Side-chain edits to a minibinder against a DUF2384 protein

The target is a DUF2384 domain-containing protein from Trueperaceae.

Target sequence: MTTWSCYVDHMDAFHPPAPRPHGVLHDLGLDPAPSELIAAVKAGIETRVFVDLARRLGVSEAHLAEVAGIAPSTLTRRKRSGTLVPAESEHVLRLAALFERATQVFEDEGDAADWLRTPNLALGDVAPLAMADTELGAREVDDLLGRIEHGVYS

Starting minibinder: MSGKLSLEEFEAILRRMYASPDEKVKRVAEILQAMQPKLMREKITREEFRQELERQFEQFGLSGFEKYYDQ

Backbone model:
Amino acid sequence: MTTWSCYVDHMDAFHPPAPRPHGVLHDLGLDPAPSELIAAVKAGIETRVFVDLARRLGVSEAHLAEVAGIAPSTLTRRKRSGTLVPAESEHVLRLAALFERATQVFEDEGDAADWLRTPNLALGDVAPLAMADTELGAREVDDLLGRIEHGVYS
Amino acid sequence: MSGKLSLEEFEAILRRMYASPDEKVKRVAEILQAMQPKLMREKITREEFRQELERQFEQFGLSGFEKYYDQ
């Protein structure tokens, strides 16, 4: 009996990846499952998610709106309605996902936020967050995070 | 304050490393720059940073870290 129980217990080590620790998306009140994120984008995420993201990153809402491509008058309307439109939701989720990725690499949300806000010489003295106002810039930031992550493992 | 690595000194070292044509030196600079918040918060000394720079060079198979660590 005990021998079989040991094998069964160890079989779970092959299974799909263990539940990841609490991430930025979860802390913002979002289900991180891809199908749920897609549905949330199509329905429009709550404007509160944008507000909370700015607070956690330590940047003004005006600054985050600029990076997310949300005009000041539009943000005012979204705060009143309580919901972002799908395009805005996708941009905000891109920034939140990048923050989560950085948090995974640095293993500290504060350090990740600081890094994202700080002009980086590898990016030509541009802050990673500012680079992420386009899909191409976000990819450059993700590639840099990957190089940092692999160097830390070496 | 005596013996502590200043932000200005840290950034100067990084700028010299990023000016290197060697891609491995640039990779080390990226890693060190990512460590900046922890290094400044912990008030790392110049000697402790020198040891970390040497360690990073060794991990990448590099020598000659001294030319970037200007006295």

All structures and binding outcomes described here are computed predictions rather than measurements.

1. Bottom line on Gln33Trp/Ala34Phe, in binder helix 2: poorer predicted binding than the starting design, the first incumbent. Gln33 packs against target Asn120 and Leu121 and hydrogen-bonds to the Leu121 backbone; tryptophan keeps only the Leu121 packing. Ala34 rests against target Phe106 and Ile148, and phenylalanine also reaches Val105 and Val152. The binder shifts and its Arg27 leaves target Arg147, suggesting that the added bulk fits poorly.

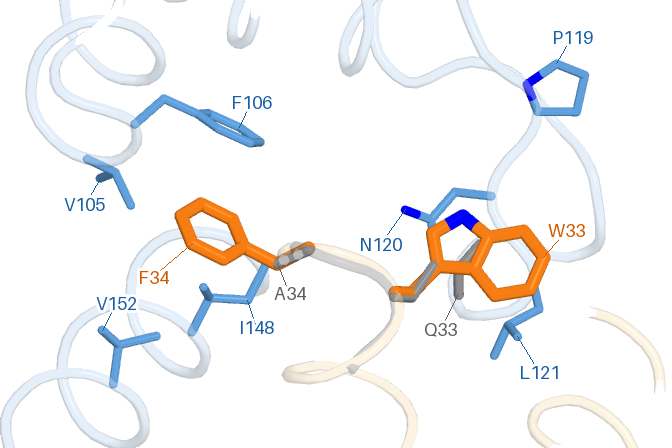
Ala34Phe/Gln33Trp near target Phe106, Leu121 and Ile148, with the old binder laid onto the new pose, old side chains gray, new ones orange and target residues blue. Here and below, any dashes link polar atoms that lie close in one sampled model; a bond that most other predictions lack is treated as absent in the text.

2. The next candidate, Arg27Tyr/Gln33Arg/Arg41Tyr in helix 2, is modeled to impair binding severely. No reliable pose emerges, so its contacts are unknown. It gives up both Gln33 and the salt bridge from Arg41 to target Asp111, and either loss could matter.

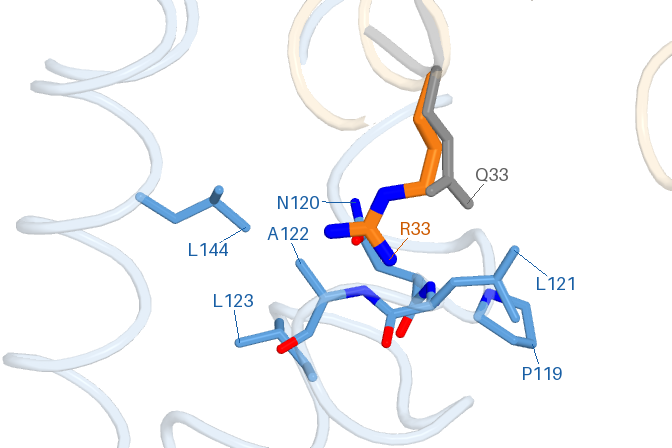
Gln33Arg laid onto the incumbent's pose, near target Asn120 and Leu121.

3. The predicted effect of Leu14Phe/Ile31Trp/Arg41Gly is strongly detrimental. In helix 1, Phe14 packs against target Leu121 and Ala122, where leucine only grazes Leu121. In helix 2, Trp31 trades isoleucine's contact with target Gly151 for Val152, and Gly41 forfeits the Asp111 salt bridge. The binder moves, pulling its Arg15 and Tyr18 off Leu121 and its Glu30 off Ala122.

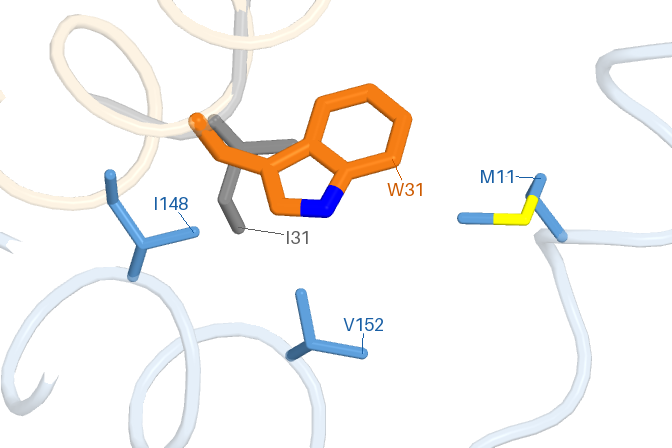
Ile31Trp near target Ile148 and Val152, with the old binder laid onto the new pose.

4. Adding Leu14Ala/Ile31Pro should make binding much weaker. Ala14, like leucine, only brushes target Leu121, while Pro31 leaves Gly151 and scarcely reaches Ile148. Proline lacks the amide hydrogen a helix needs and may distort helix 2. The binder repositions, bringing its Leu32, Leu39 and Phe49 against target Trp4.

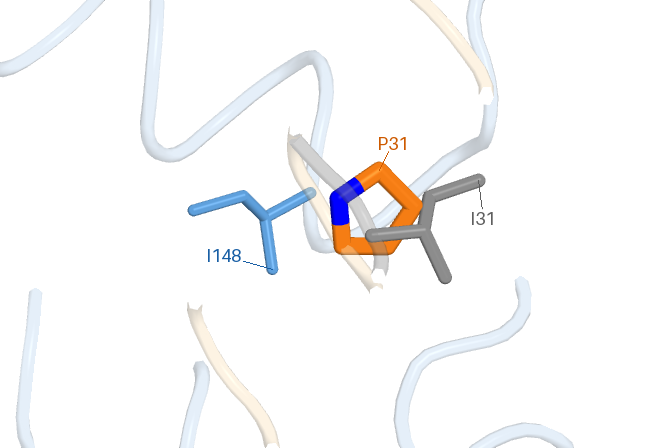
Ile31Pro near target Ile148, with the old binder laid onto the new pose.

5. The Lys38Arg/Ile44Phe candidate's affinity is estimated to be close to the incumbent's. In helix 2, Lys38 barely reaches target Asp111, whereas arginine forms a salt bridge with it and hydrogen-bonds to the Phe106 backbone. Loop position 44 has no steady contact either way. The new bonds bring no evident gain, and the starting design stays.

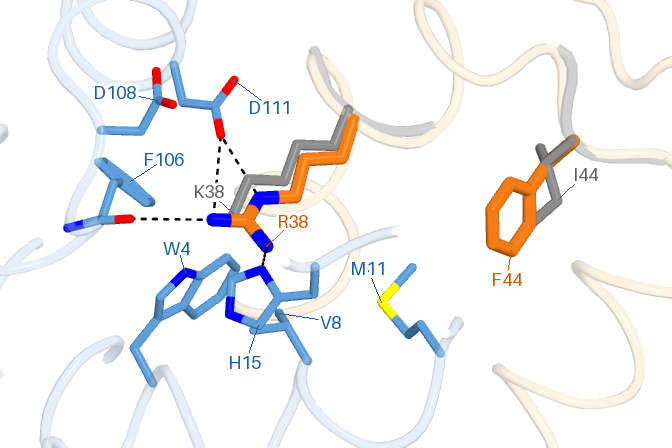
Lys38Arg/Ile44Phe, with target Trp4, Phe106 and Asp111 and the old binder laid onto the new pose.

6. Note on Glu30Lys/Ile31Phe/Ala34Glu, all in helix 2: predicted binding falls sharply, with no dependable pose. In the incumbent, Glu30 packs against target Ala122 and Leu144 and forms a salt bridge with Arg147. Lysine would probably repel that arginine, Glu34 would bring charge to a hydrophobic patch, and Phe31 might crowd target Gly151.

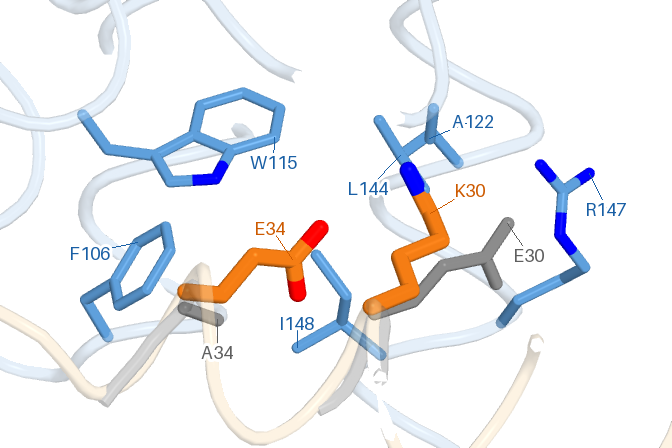
Ala34Glu/Glu30Lys laid onto the incumbent's pose, near target Phe106, Arg147 and Ile148.

7. Bottom line on Arg15Met/Ala34Gly/Gln36Glu: much poorer predicted binding. In helix 1, Arg15 packs against target Leu121 and pairs with Asp125; methionine keeps only a glancing Leu121 contact. Gly34 loses alanine's packing on target Phe106 and Ile148 and may loosen helix 2. Glu36, like glutamine, merely skims target Thr118. The shifted pose adds a salt bridge from binder Arg41 to target Asp114, apparently too little to compensate.

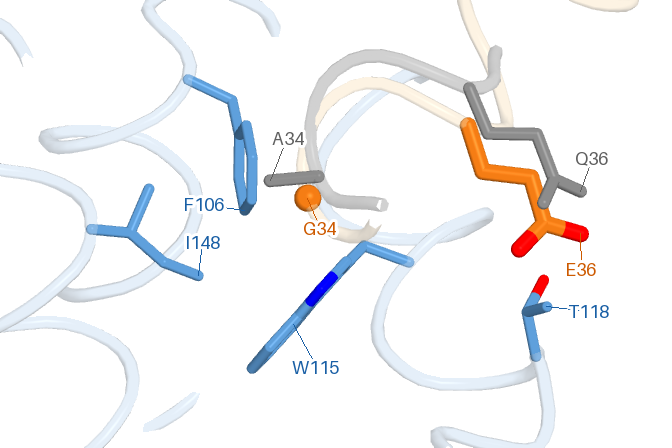
Ala34Gly/Gln36Glu near target Phe106, Trp115, Thr118 and Ile148.

8. The edits modeled here are Arg27Gln/Gln33Tyr, and they appear to impair binding. Gln27 removes a positive charge beside target Arg147 and hydrogen-bonds to its backbone instead of packing against it. Tyr33 still packs against target Asn120 and Leu121, but its hydrogen bond goes to the Pro119 backbone rather than Leu121. The pose shifts, and these reasonable-looking contacts do not clearly explain the decline.

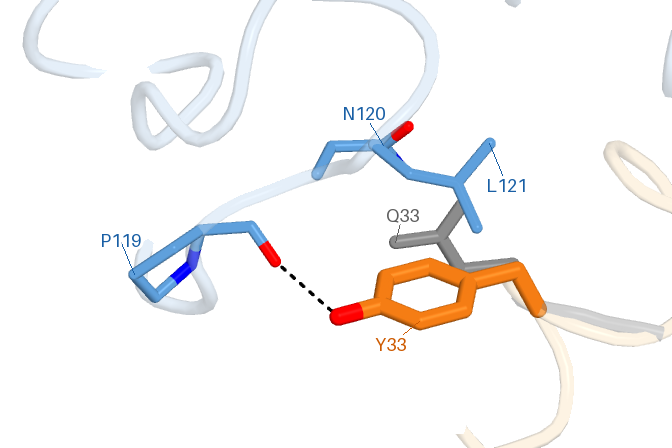
Gln33Tyr near target Pro119, Asn120 and Leu121, with the old binder laid onto the new pose.

9. The computed effect of Leu7Tyr, in helix 1, is about neutral. The pose moves, but neither side chain steadily touches the target, which probably explains the indifference. The incumbent stands.

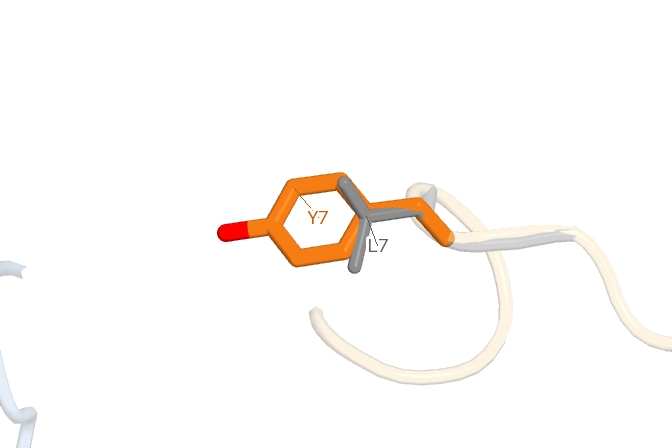
Leu7Tyr, with the old binder laid onto the new pose and no target residue close enough to draw.

10. Adding Ile31Pro/Gln33Glu/Lys38Glu should make binding far weaker. No trustworthy pose is found. Proline again interrupts helix 2, Glu33 lacks glutamine's side-chain hydrogen-bond donor, and Glu38 would put negative charge near target Asp111. Any of these could contribute.

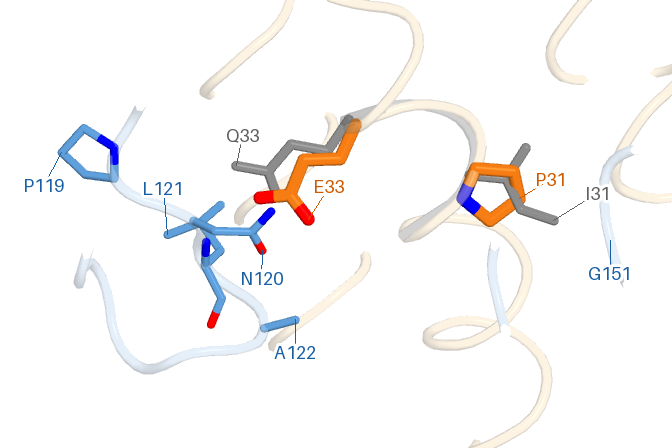
Gln33Glu/Ile31Pro laid onto the incumbent's pose, near target Asn120, Leu121 and Gly151.

11. The Arg27Tyr/Arg41Val candidate's affinity is estimated to be far below the incumbent's. In a shifted pose, Tyr27 packs against target Arg147 and Tyr153 and hydrogen-bonds to the Arg147 backbone. Val41 loses the salt bridge to target Asp111. That loss is a plausible cause, although neither edit is tested alone.

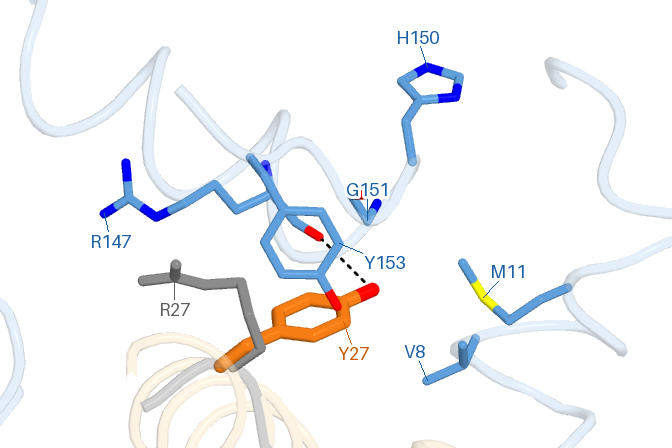
Arg27Tyr near target Arg147 and Tyr153, with the old binder laid onto the new pose.

12. Note on Glu11Tyr/Arg55Lys: predicted binding goes up. In helix 1, Glu11 makes no steady contact, whereas tyrosine packs against target Leu121, a suitable hydrophobic partner for its ring. Position 55, in helix 3, has no lasting contact with either side chain. The new packing may account for the gain, which comes despite binder Arg15 losing its salt bridge to target Asp125. This candidate becomes the incumbent.

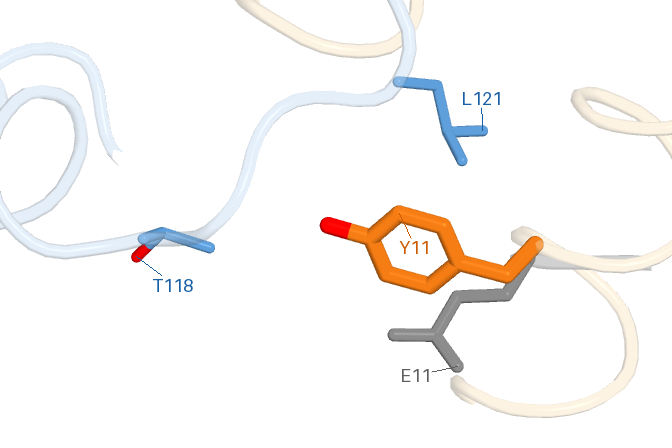
Glu11Tyr near target Thr118 and Leu121.

13. Bottom line on Lys38Arg/Met40Lys/Ile44Leu: improved predicted binding. In helix 2, Met40 has no steady contact, but lysine forms a salt bridge with target Asp114, despite Arg117 nearby. Arg38 loses lysine's faint contacts with target Phe106 and Asp111, and loop position 44 remains unengaged. Binder Gln36 and Pro37 settle against target Thr118 and Asp111 respectively, while binder Tyr11 and Leu14 leave Leu121. Lys40 is the likeliest contributor, though not isolated, and all three edits carry forward.

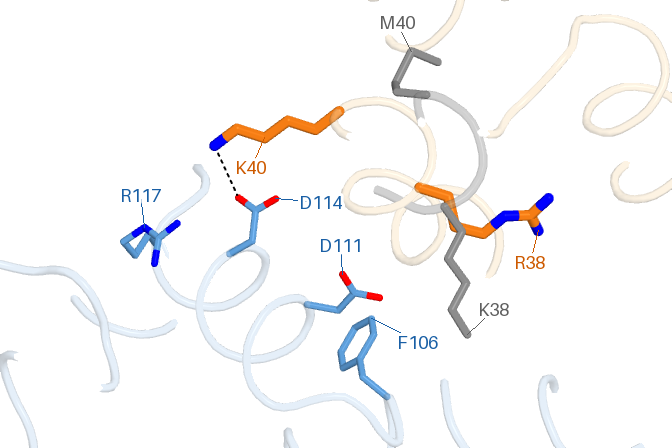
Lys38Arg/Met40Lys near target Phe106, Asp111, Asp114 and Arg117.

14. Lys43Gly, in the loop after helix 2, is modeled to enhance binding. Neither residue steadily touches the target, so contacts do not explain the gain. Glycine may let the loop turn more easily. The edit joins the incumbent.

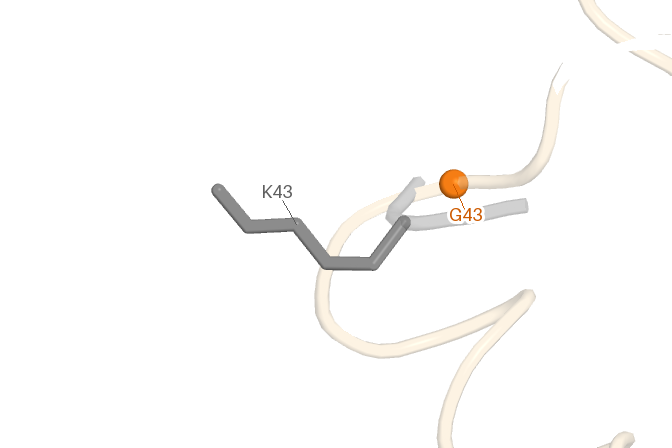
Lys43Gly, with no target residue close enough to draw.

15. The predicted effect of Gln36Asp/Lys40Asn is strongly detrimental. In the incumbent, Gln36 hydrogen-bonds to target Asp114 and packs against Thr118, while Lys40 pairs with Asp114. Both bonds disappear, and Asp36, which hardly reaches Thr118, may repel Asp114. As the binder shifts, its Tyr11 and Leu14 regain target Leu121, but its Ala34 leaves Phe106 and Ile148 and its Pro37 leaves Asp111.

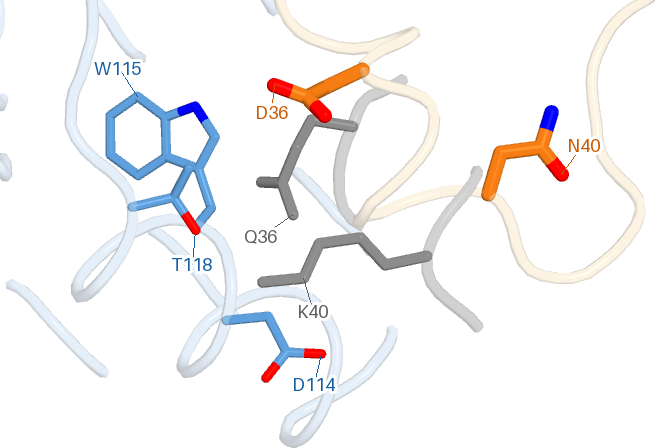
Gln36Asp/Lys40Asn near target Asp114, Trp115 and Thr118.

16. Adding Arg15Leu/Arg41Lys should make binding weaker. Leu15 still packs against target Leu121, and Lys41 preserves the Asp111 salt bridge. However, the pose shifts and binder Gln36 loses its packing on target Thr118. The retained contacts do not reveal which edit is responsible, and the incumbent stays.

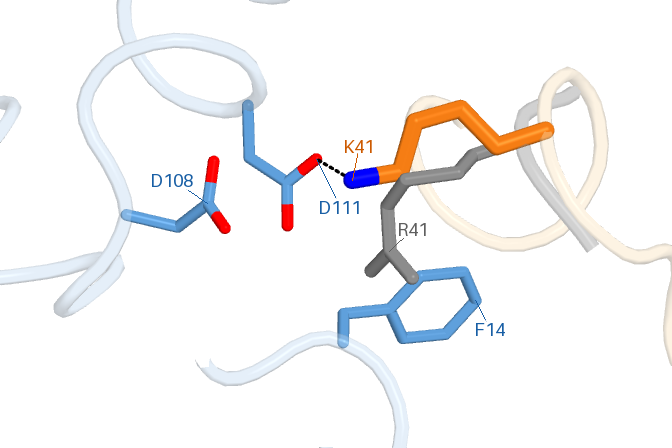
Arg41Lys near target Asp108 and Asp111, with the old binder laid onto the new pose.

The best design overall is candidate 14, carrying Glu11Tyr/Lys38Arg/Met40Lys/Lys43Gly/Ile44Leu/Arg55Lys. It is predicted to bind far better than the starting design, with a confidently modeled interface.

Final sequence: MSGKLSLEEFYAILRRMYASPDEKVKRVAEILQAMQPRLKREGLTREEFRQELEKQFEQFGLSGFEKYYDQ

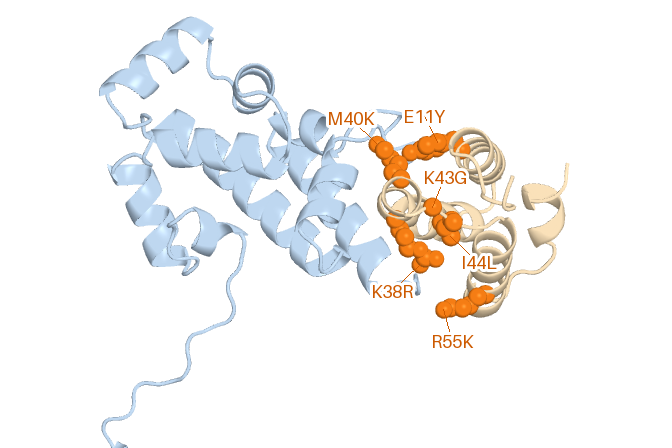
The whole final complex, target pale blue and binder pale orange, with side chains that differ from the start as orange spheres.

The predictions favor an interface carried mainly by binder helix 2. Facing target Asp111 and Asp114, they favor positive side chains, Arg41 and Lys40, supported by the hydrogen-bond donor Gln36 and the packing of Pro37. In the middle, they favor small, nonpolar Ala34 against target Phe106 and Ile148, Ile31 against Gly151, and acidic Glu30 opposite Arg147. Binder Arg27 is retained beside Arg147 despite their like charges. Target Leu121 takes a backbone hydrogen bond from binder Gln33 and packing from Arg15 and Tyr18 in helix 1. Away from the interface, glycine is preferred to lysine at binder position 43.

The predictions disfavor candidates with proline or aromatics at binder position 31, replacements for Gln33 or Ala34, reversed charge at 30, acids at 36 or 38, or lost positive charge at 40 or 41. Because these edits all come in combinations, their individual costs remain inferences.